User: Here are an antibody Fv and its target, a DUF3224 domain-containing protein from Jaapia argillacea MUCL 33604.

Target: MPSIYTSTVMNKWDEDQTIEDTPRVTPAHAIFDLPEVKGKTATELIMSHLPDGNAAYVYAETITAEDFDGKKGSFIVQGSGIWDGKEHKATGTFEVVEGSGTGELKGIKGKGFSENTPKHGYRFEVTF

Starting design: VH: EVQLVQSGAEVKKPGASVKVSCKASGYNITSYYMYWVRQAPGQGLEWIGEIYAGFDEKNFNEKFKSRATLTVDTSTSTAYLELSSLRSEDTAVYYCARLQLDSYWGQGTLVTVSS VL: DIQMTQSPSSLSASVGDRVTITCKASQNIYKALAWFQQKPGKAPKGLIYSADTLQSGVPSRFSGSGSGTDFTLTISSLQPEDFATYYCQQDFDDSATFGQGTKVEIK

Predicted structure:
Amino acid sequence: MPSIYTSTVMNKWDEDQTIEDTPRVTPAHAIFDLPEVKGKTATELIMSHLPDGNAAYVYAETITAEDFDGKKGSFIVQGSGIWDGKEHKATGTFEVVEGSGTGELKGIKGKGFSENTPKHGYRFEVTF
Amino acid sequence: EVQLVQSGAEVKKPGASVKVSCKASGYNITSYYMYWVRQAPGQGLEWIGEIYAGFDEKNFNEKFKSRATLTVDTSTSTAYLELSSLRSEDTAVYYCARLQLDSYWGQGTLVTVSS
Amino acid sequence: DIQMTQSPSSLSASVGDRVTITCKASQNIYKALAWFQQKPGKAPKGLIYSADTLQSGVPSRFSGSGSGTDFTLTISSLQPEDFATYYCQQDFDDSATFGQGTKVEIK
């Protein structure tokens, strides 16, 4: 089964940087461009910043794509991941929220991965 | 509009270091990788490394890893490549580039290394 | 380390010809492939990113295709200003390797 892949390009990251305490929890809002699917995200995250400089996060994001393996539409994923403060890399997993698909992506379900190598890309394992 | 403007040509002796600057305008330098690429006379494009200032993430061609330093000064929107222990084979045009989505290239900086 | 192999290394063609340049990756890079044009004495210029997305301002006679390991740049009707060297570049892993280039000469 072919995997669907896109790189991610951070368009916006909005997180209150004035909070200095560790450990701390902060909300973040992000937009990523998704070139290989001609798409973008609208992402809501909760960041858990640790004293050692690492972080853990959970998120929900809407993905809108013009070319998700030739299909146009949107869907929602929910997931979690870790930020490695030494390597400055993030890795995580997510699942498609069943029932969230629109357009040609109606009925999309499955899971995906935020790959730490390279470029913070997403790899999807989904069915329709 | 996006522009990348590089510092001027350099002439160096073997063993010296060079620091090439790349001033970005028209976009947020912390939101994209800045790539460094060189081209020796008559040769193809050779990737040196890349830096993502937003997360202070760097990747290097193994060939340059011990000699190359990549930095970004976000207050001036300027990226820097420093290459140390120069040899004659480092003579090349050095480019900065943003290569994600639409690409943008600096004009190039000729670095000549000769005794 | 991902190797990128272009072919041919050079070609000659006439104005109006269809020109095809190929690029092969040593491993699956999905669609993480870009194409660049470079004229003598000038910086490279982006043509295609993500294998088949035409960069803004690039003439529609340029197109890209492929995924996985095999990629193609096509110039549907070669123009005099298309004399240049063309490079592919992968940006999939923690490296950003270029192909060795394809020189296109106008006959």

How does the antibody sit?

Expert: Every structure and binding outcome here comes from computation, not experiment. H: and L: mark the antibody's heavy and light chains, numbered sequentially along each, and unprefixed residues belong to the target.

H:Y32, H:Q100 and H:L101 gather around V9, while H:F55 lies against M10 and W83. L:Y49 and L:S50 meet the loop at P35, and L:Y30 and L:F92 touch Y5. Salt bridges join H:E50 and L:D91 to K119, H:E57 to K89, L:K31 to D67, and L:D52 to K38.

User: The first step is H:G54F, at a CDR-H2 glycine with no lasting target contact. Does it favour or disfavour binding?

Expert: It favours predicted binding and enters the working design. The ring rests on M10 and W13, probably covering greasy surface that glycine leaves open. H:Y52 and H:F55 also gain contact with H120.

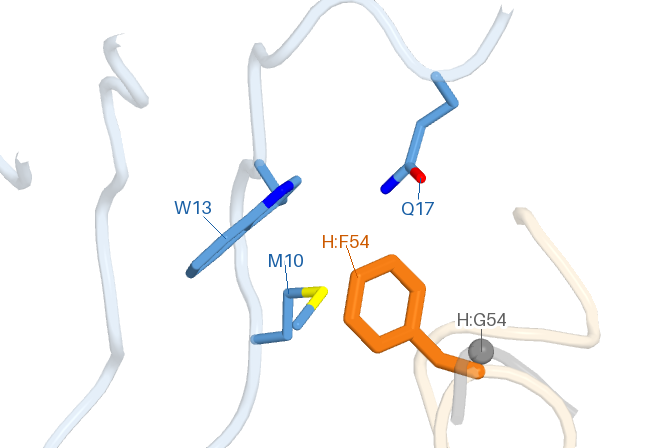
H:G54F beside M10, W13 and Q17, with the old residue gray, the new one orange and target residues blue. Each close-up shows one of several predicted models, with close polar atoms joined by dashes; the text counts only contacts that most of the models share.

User: H:Y33 touches K119, and H:L101 in CDR-H3 touches V9, D33 and P35. Does H:Y33N+H:L101R help or hurt?

Expert: It hurts badly in the prediction. Arginine pairs with D33 but leaves V9, and asparagine makes no stable contact. The salt bridge apparently cannot repay the lost packing, though either replacement could be responsible.

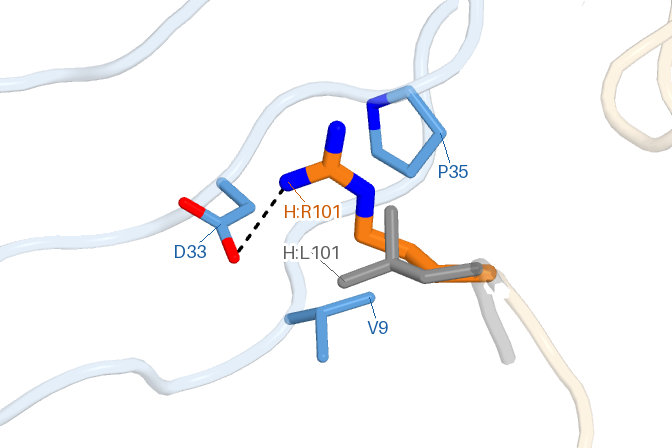
H:L101R with V9, D33 and P35.

User: H:Y52 lies on H120, while L:S50 in CDR-L2 packs against P35 and E36 and hydrogen-bonds to the latter. Which way does affinity move with H:Y52M+L:S50K?

Expert: Sharply downward, as modelled. No reliable binding pose emerges, so contacts cannot explain it. Lysine may be too long for the serine's place, but the tyrosine ring goes at the same time.

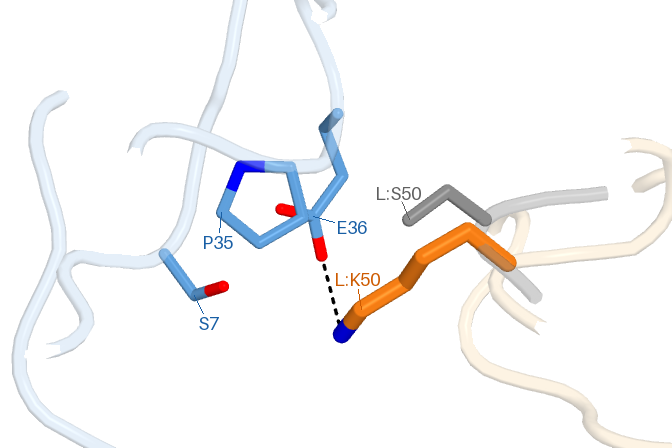
L:S50K with S7, P35 and E36.

User: L:K31 in CDR-L1 touches E36 and pairs with D67, and framework residue L:Y49 rests on P35. Is L:K31Y+L:Y49F harmful or helpful to the complex?

Expert: Very harmful, by prediction, and the pose again becomes uncertain. Losing the positive charge beside two acids is a plausible cause, although the missing L:Y49 hydroxyl cannot be excluded.

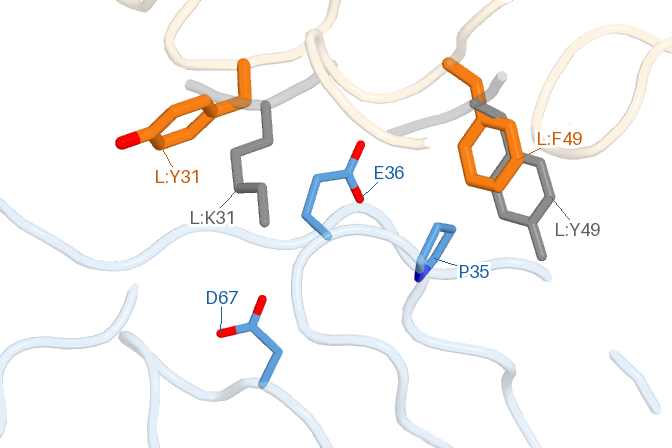
L:K31Y+L:Y49F with P35, E36 and D67.

User: L:Y30 in CDR-L1 packs against Y5. Does L:Y30R weaken binding?

Expert: Yes, it is predicted to. Arginine keeps Y5 and adds a salt bridge to E115, but L:K31 loses E36 and D67, and L:F92 loses Y5. The new pairing seems to come at its neighbours' expense.

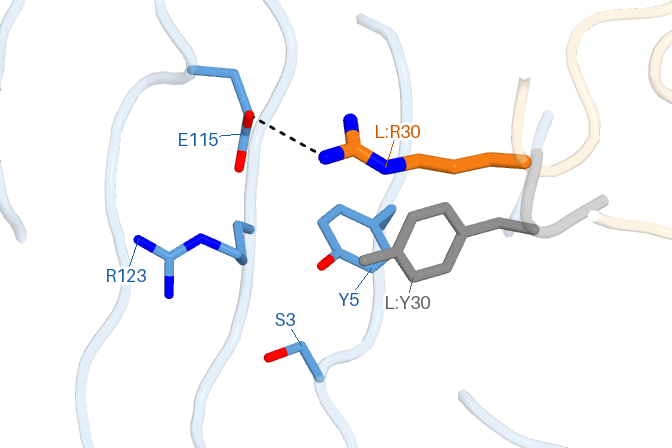
L:Y30R with S3, Y5, E115 and R123.

User: H:F54 covers M10 and W13, and H:L101 spans V9, D33 and P35. Is binding favoured or disfavoured by H:F54I+H:L101Q?

Expert: Disfavoured, in the model. Isoleucine keeps only M10 and glutamine only P35. Both cover less of the target, which probably explains the decline, but their shares cannot be separated.

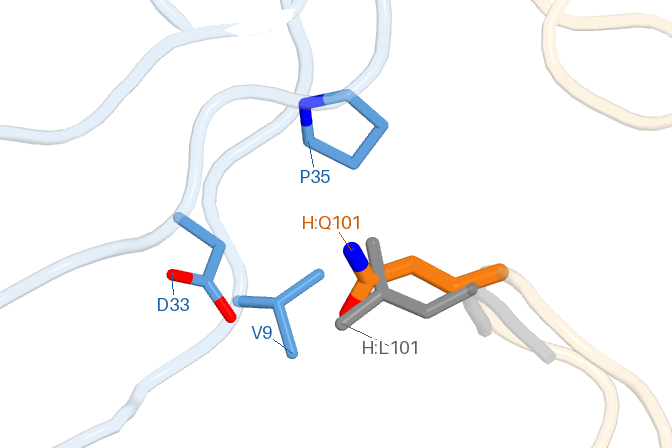
H:L101Q with V9, D33 and P35.

User: H:Y35 in CDR-H1 only grazes K119. Does H:Y35R help or hurt?

Expert: Neither, computationally, so tyrosine stays. Arginine brings a positive charge near K119 without an evident penalty, perhaps because the antibody's acids around that lysine offset it.

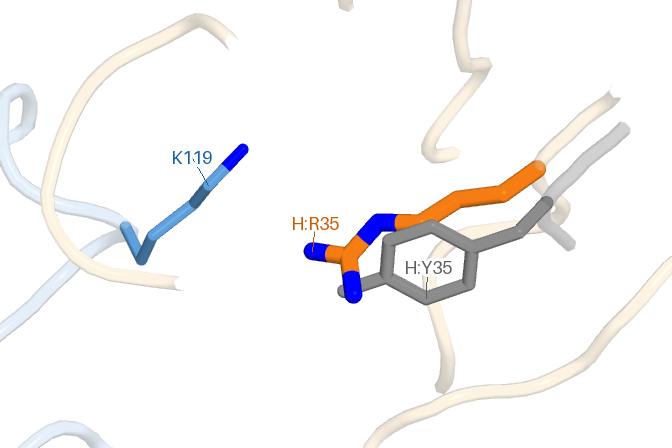
H:Y35R with K119.

User: L:K31 lies against E36 and bridges to D67. Where does affinity go with L:K31D alone?

Expert: Predicted affinity drops steeply. Aspartate still touches E36, but the D67 bridge is gone and H:L101 loses V9 and D33. New heavy-chain bonds to K89 do not compensate. This acidic patch appears to want a positive partner, which also fits the result with L:K31Y+L:Y49F.

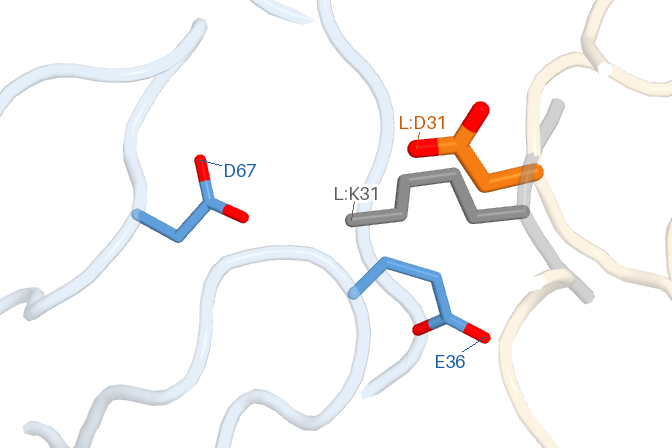
L:K31D with E36 and D67.

User: H:Y35 skims K119, and L:F92 in CDR-L3 packs on Y5 and P118. Is H:Y35T+L:F92P helpful or harmful?

Expert: The calculation finds it severely harmful. Threonine has no steady contact, proline only brushes P118 and K119, and L:D93 loses a backbone hydrogen bond to K119. I suspect the loss of the phenylalanine ring, though this step does not isolate it.

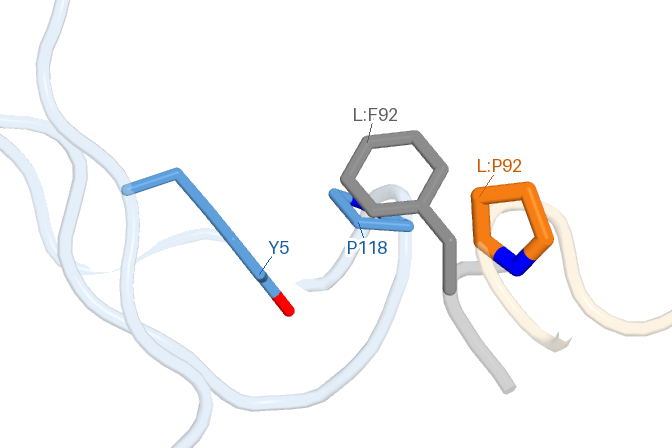
L:F92P with Y5 and P118.

User: L:S50 sits against P35 and hydrogen-bonds to E36. Does L:S50H weaken binding?

Expert: Yes, greatly, according to the prediction, which yields no dependable pose. Taken with the earlier lysine variant, this suggests there is room only for a small side chain.

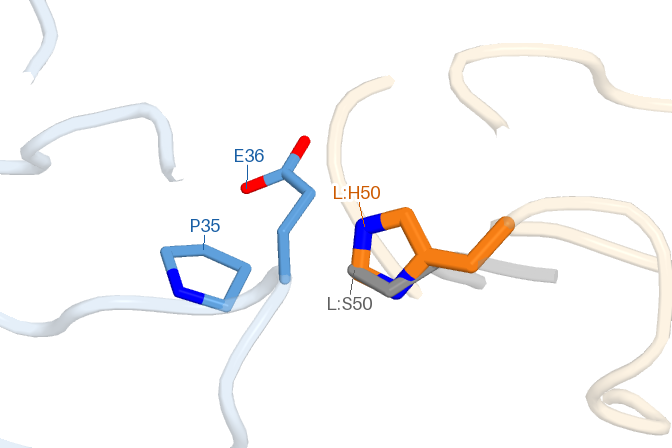
L:S50H with P35 and E36.

User: L:D94 in CDR-L3 hardly reaches P118 and K119. Does L:D94E favour binding or disfavour it?

Expert: It does neither in the model and is not kept. The longer acid touches and hydrogen-bonds to T117, but such a bond may merely replace one with water.

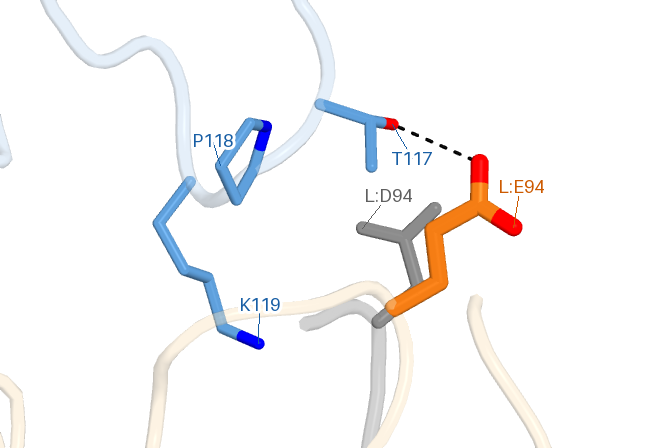
L:D94E with T117, P118 and K119.

User: In the working design, H:E57 hydrogen-bonds to H120, and L:D52 pairs with K38 while lying near the like charge of D67. Does H:E57I+L:D52S help or hurt?

Expert: It hurts modelled binding. Isoleucine only skims H88 and P118, serine holds nothing steadily, and H:Y52 and H:F55 come off H120. L:D94 gains bonds to K89 and H120, but the losses seem to outweigh those and any relief of repulsion from D67. Neither replacement can be singled out.

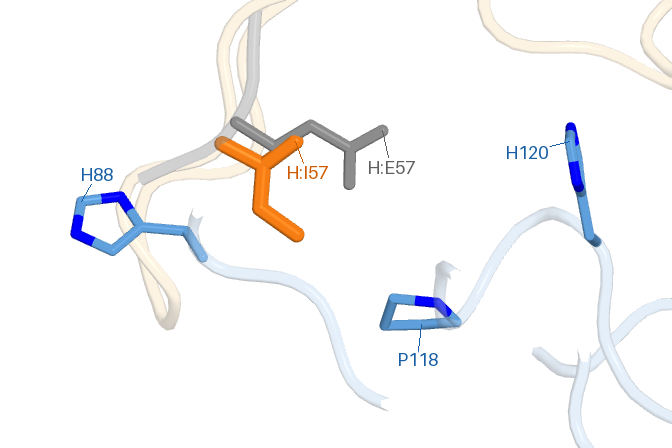
H:E57I with H88, P118 and H120.

User: L:Y30 rests on Y5, and nearby L:A32 scarcely meets E36. Which direction does affinity take with L:Y30P+L:A32V?

Expert: Upward, by prediction, and both join the working design. Proline keeps Y5, while valine packs against E36 and P118. H:Y33 gains a hydrogen bond to H120 and L:F92 reaches T117, although L:D93 loses its backbone bond to K119. Valine may fill a gap and proline may stiffen the loop, but the credit belongs to the pair.

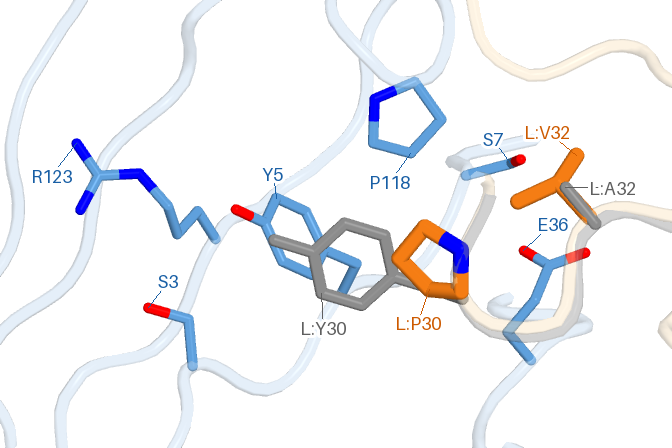
L:Y30P+L:A32V with S3, Y5, S7, E36, P118 and R123.

User: L:S95 in CDR-L3 makes only glancing contact with K119. Is L:S95T harmful or helpful?

Expert: It is predicted to be roughly neutral, so serine remains. Threonine makes no lasting contact, leaving its extra methyl little to contribute.

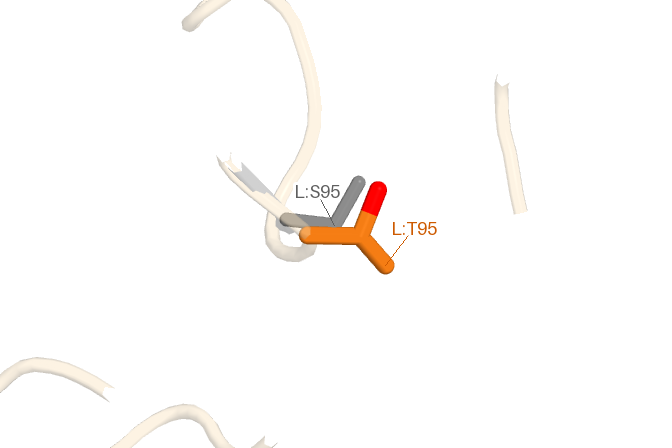
L:S95T, with no target residue close enough to be drawn.

User: H:Y32 in CDR-H1 lies against V9. Does H:Y32F weaken binding?

Expert: No, computed binding looks unaffected, and tyrosine is retained. Phenylalanine also packs on V9, suggesting that the hydroxyl adds little.

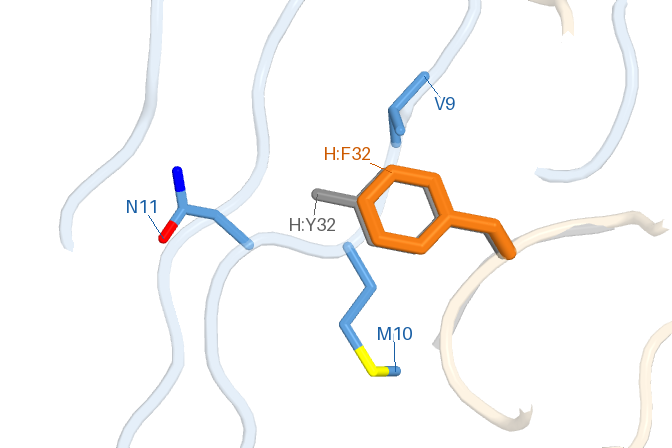
H:Y32F with V9, M10 and N11.

User: H:D56 in CDR-H2 touches H88. Is H:D56L favourable or unfavourable for binding?

Expert: Neither, as predicted, so it is not carried forward. Leucine touches H88 too, and this contact seems indifferent to the acid's charge.

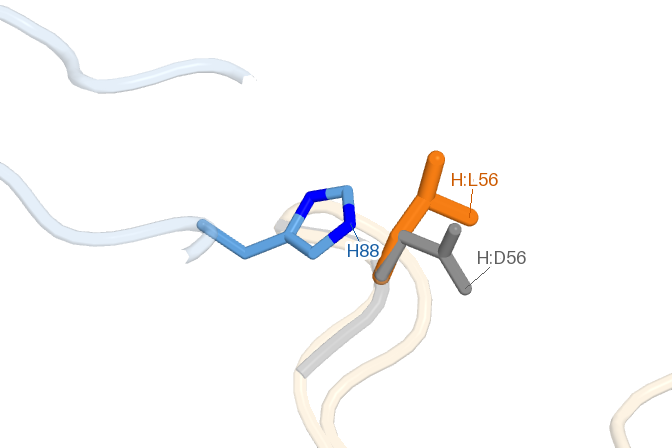
H:D56L with H88.

User: Which design comes out best overall?

Expert: The one carrying H:G54F+L:Y30P+L:A32V. It has a confidently modelled interface and is predicted to bind far better than the start.

Final design: VH: EVQLVQSGAEVKKPGASVKVSCKASGYNITSYYMYWVRQAPGQGLEWIGEIYAFFDEKNFNEKFKSRATLTVDTSTSTAYLELSSLRSEDTAVYYCARLQLDSYWGQGTLVTVSS VL: DIQMTQSPSSLSASVGDRVTITCKASQNIPKVLAWFQQKPGKAPKGLIYSADTLQSGVPSRFSGSGSGTDFTLTISSLQPEDFATYYCQQDFDDSATFGQGTKVEIK

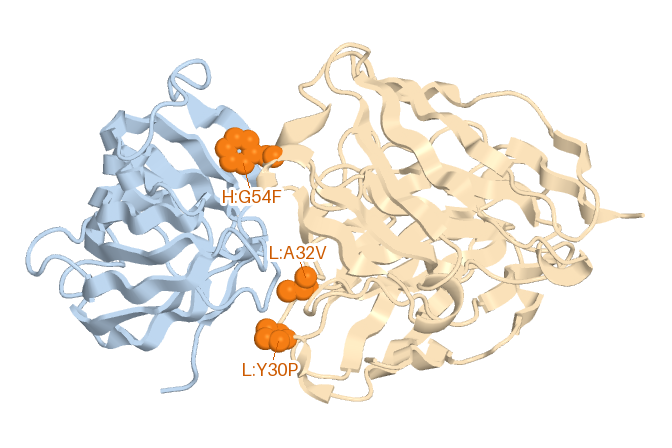
The whole final complex, with the target pale blue, the antibody pale orange and side chains that differ from the start as orange spheres.

User: What does this target want from a binder?

Expert: The predictions favour broad nonpolar packing held by matched charges. They prefer an aromatic ring at H:54 over M10 and W13, leucine at H:101 across V9 and P35, and phenylalanine at L:92 against Y5 and P118, though the last two rest on paired replacements. L:P30 and L:V32 together suit the surface around Y5, E36 and P118.

The acidic E36 and D67 call for a positive side chain at L:31, and the P35 loop for a small hydrogen-bonding one at L:50. The best model also holds K119 with H:E50 and L:D91, pairs K38 with L:D52, and surrounds H120 with H:Y33, H:Y52, H:F55 and H:E57.

The replacements tried at H:32, H:56, L:94 and L:95 make little predicted difference. The models argue against bulk at L:50, an acid at L:31, and new salt bridges that cost existing contacts.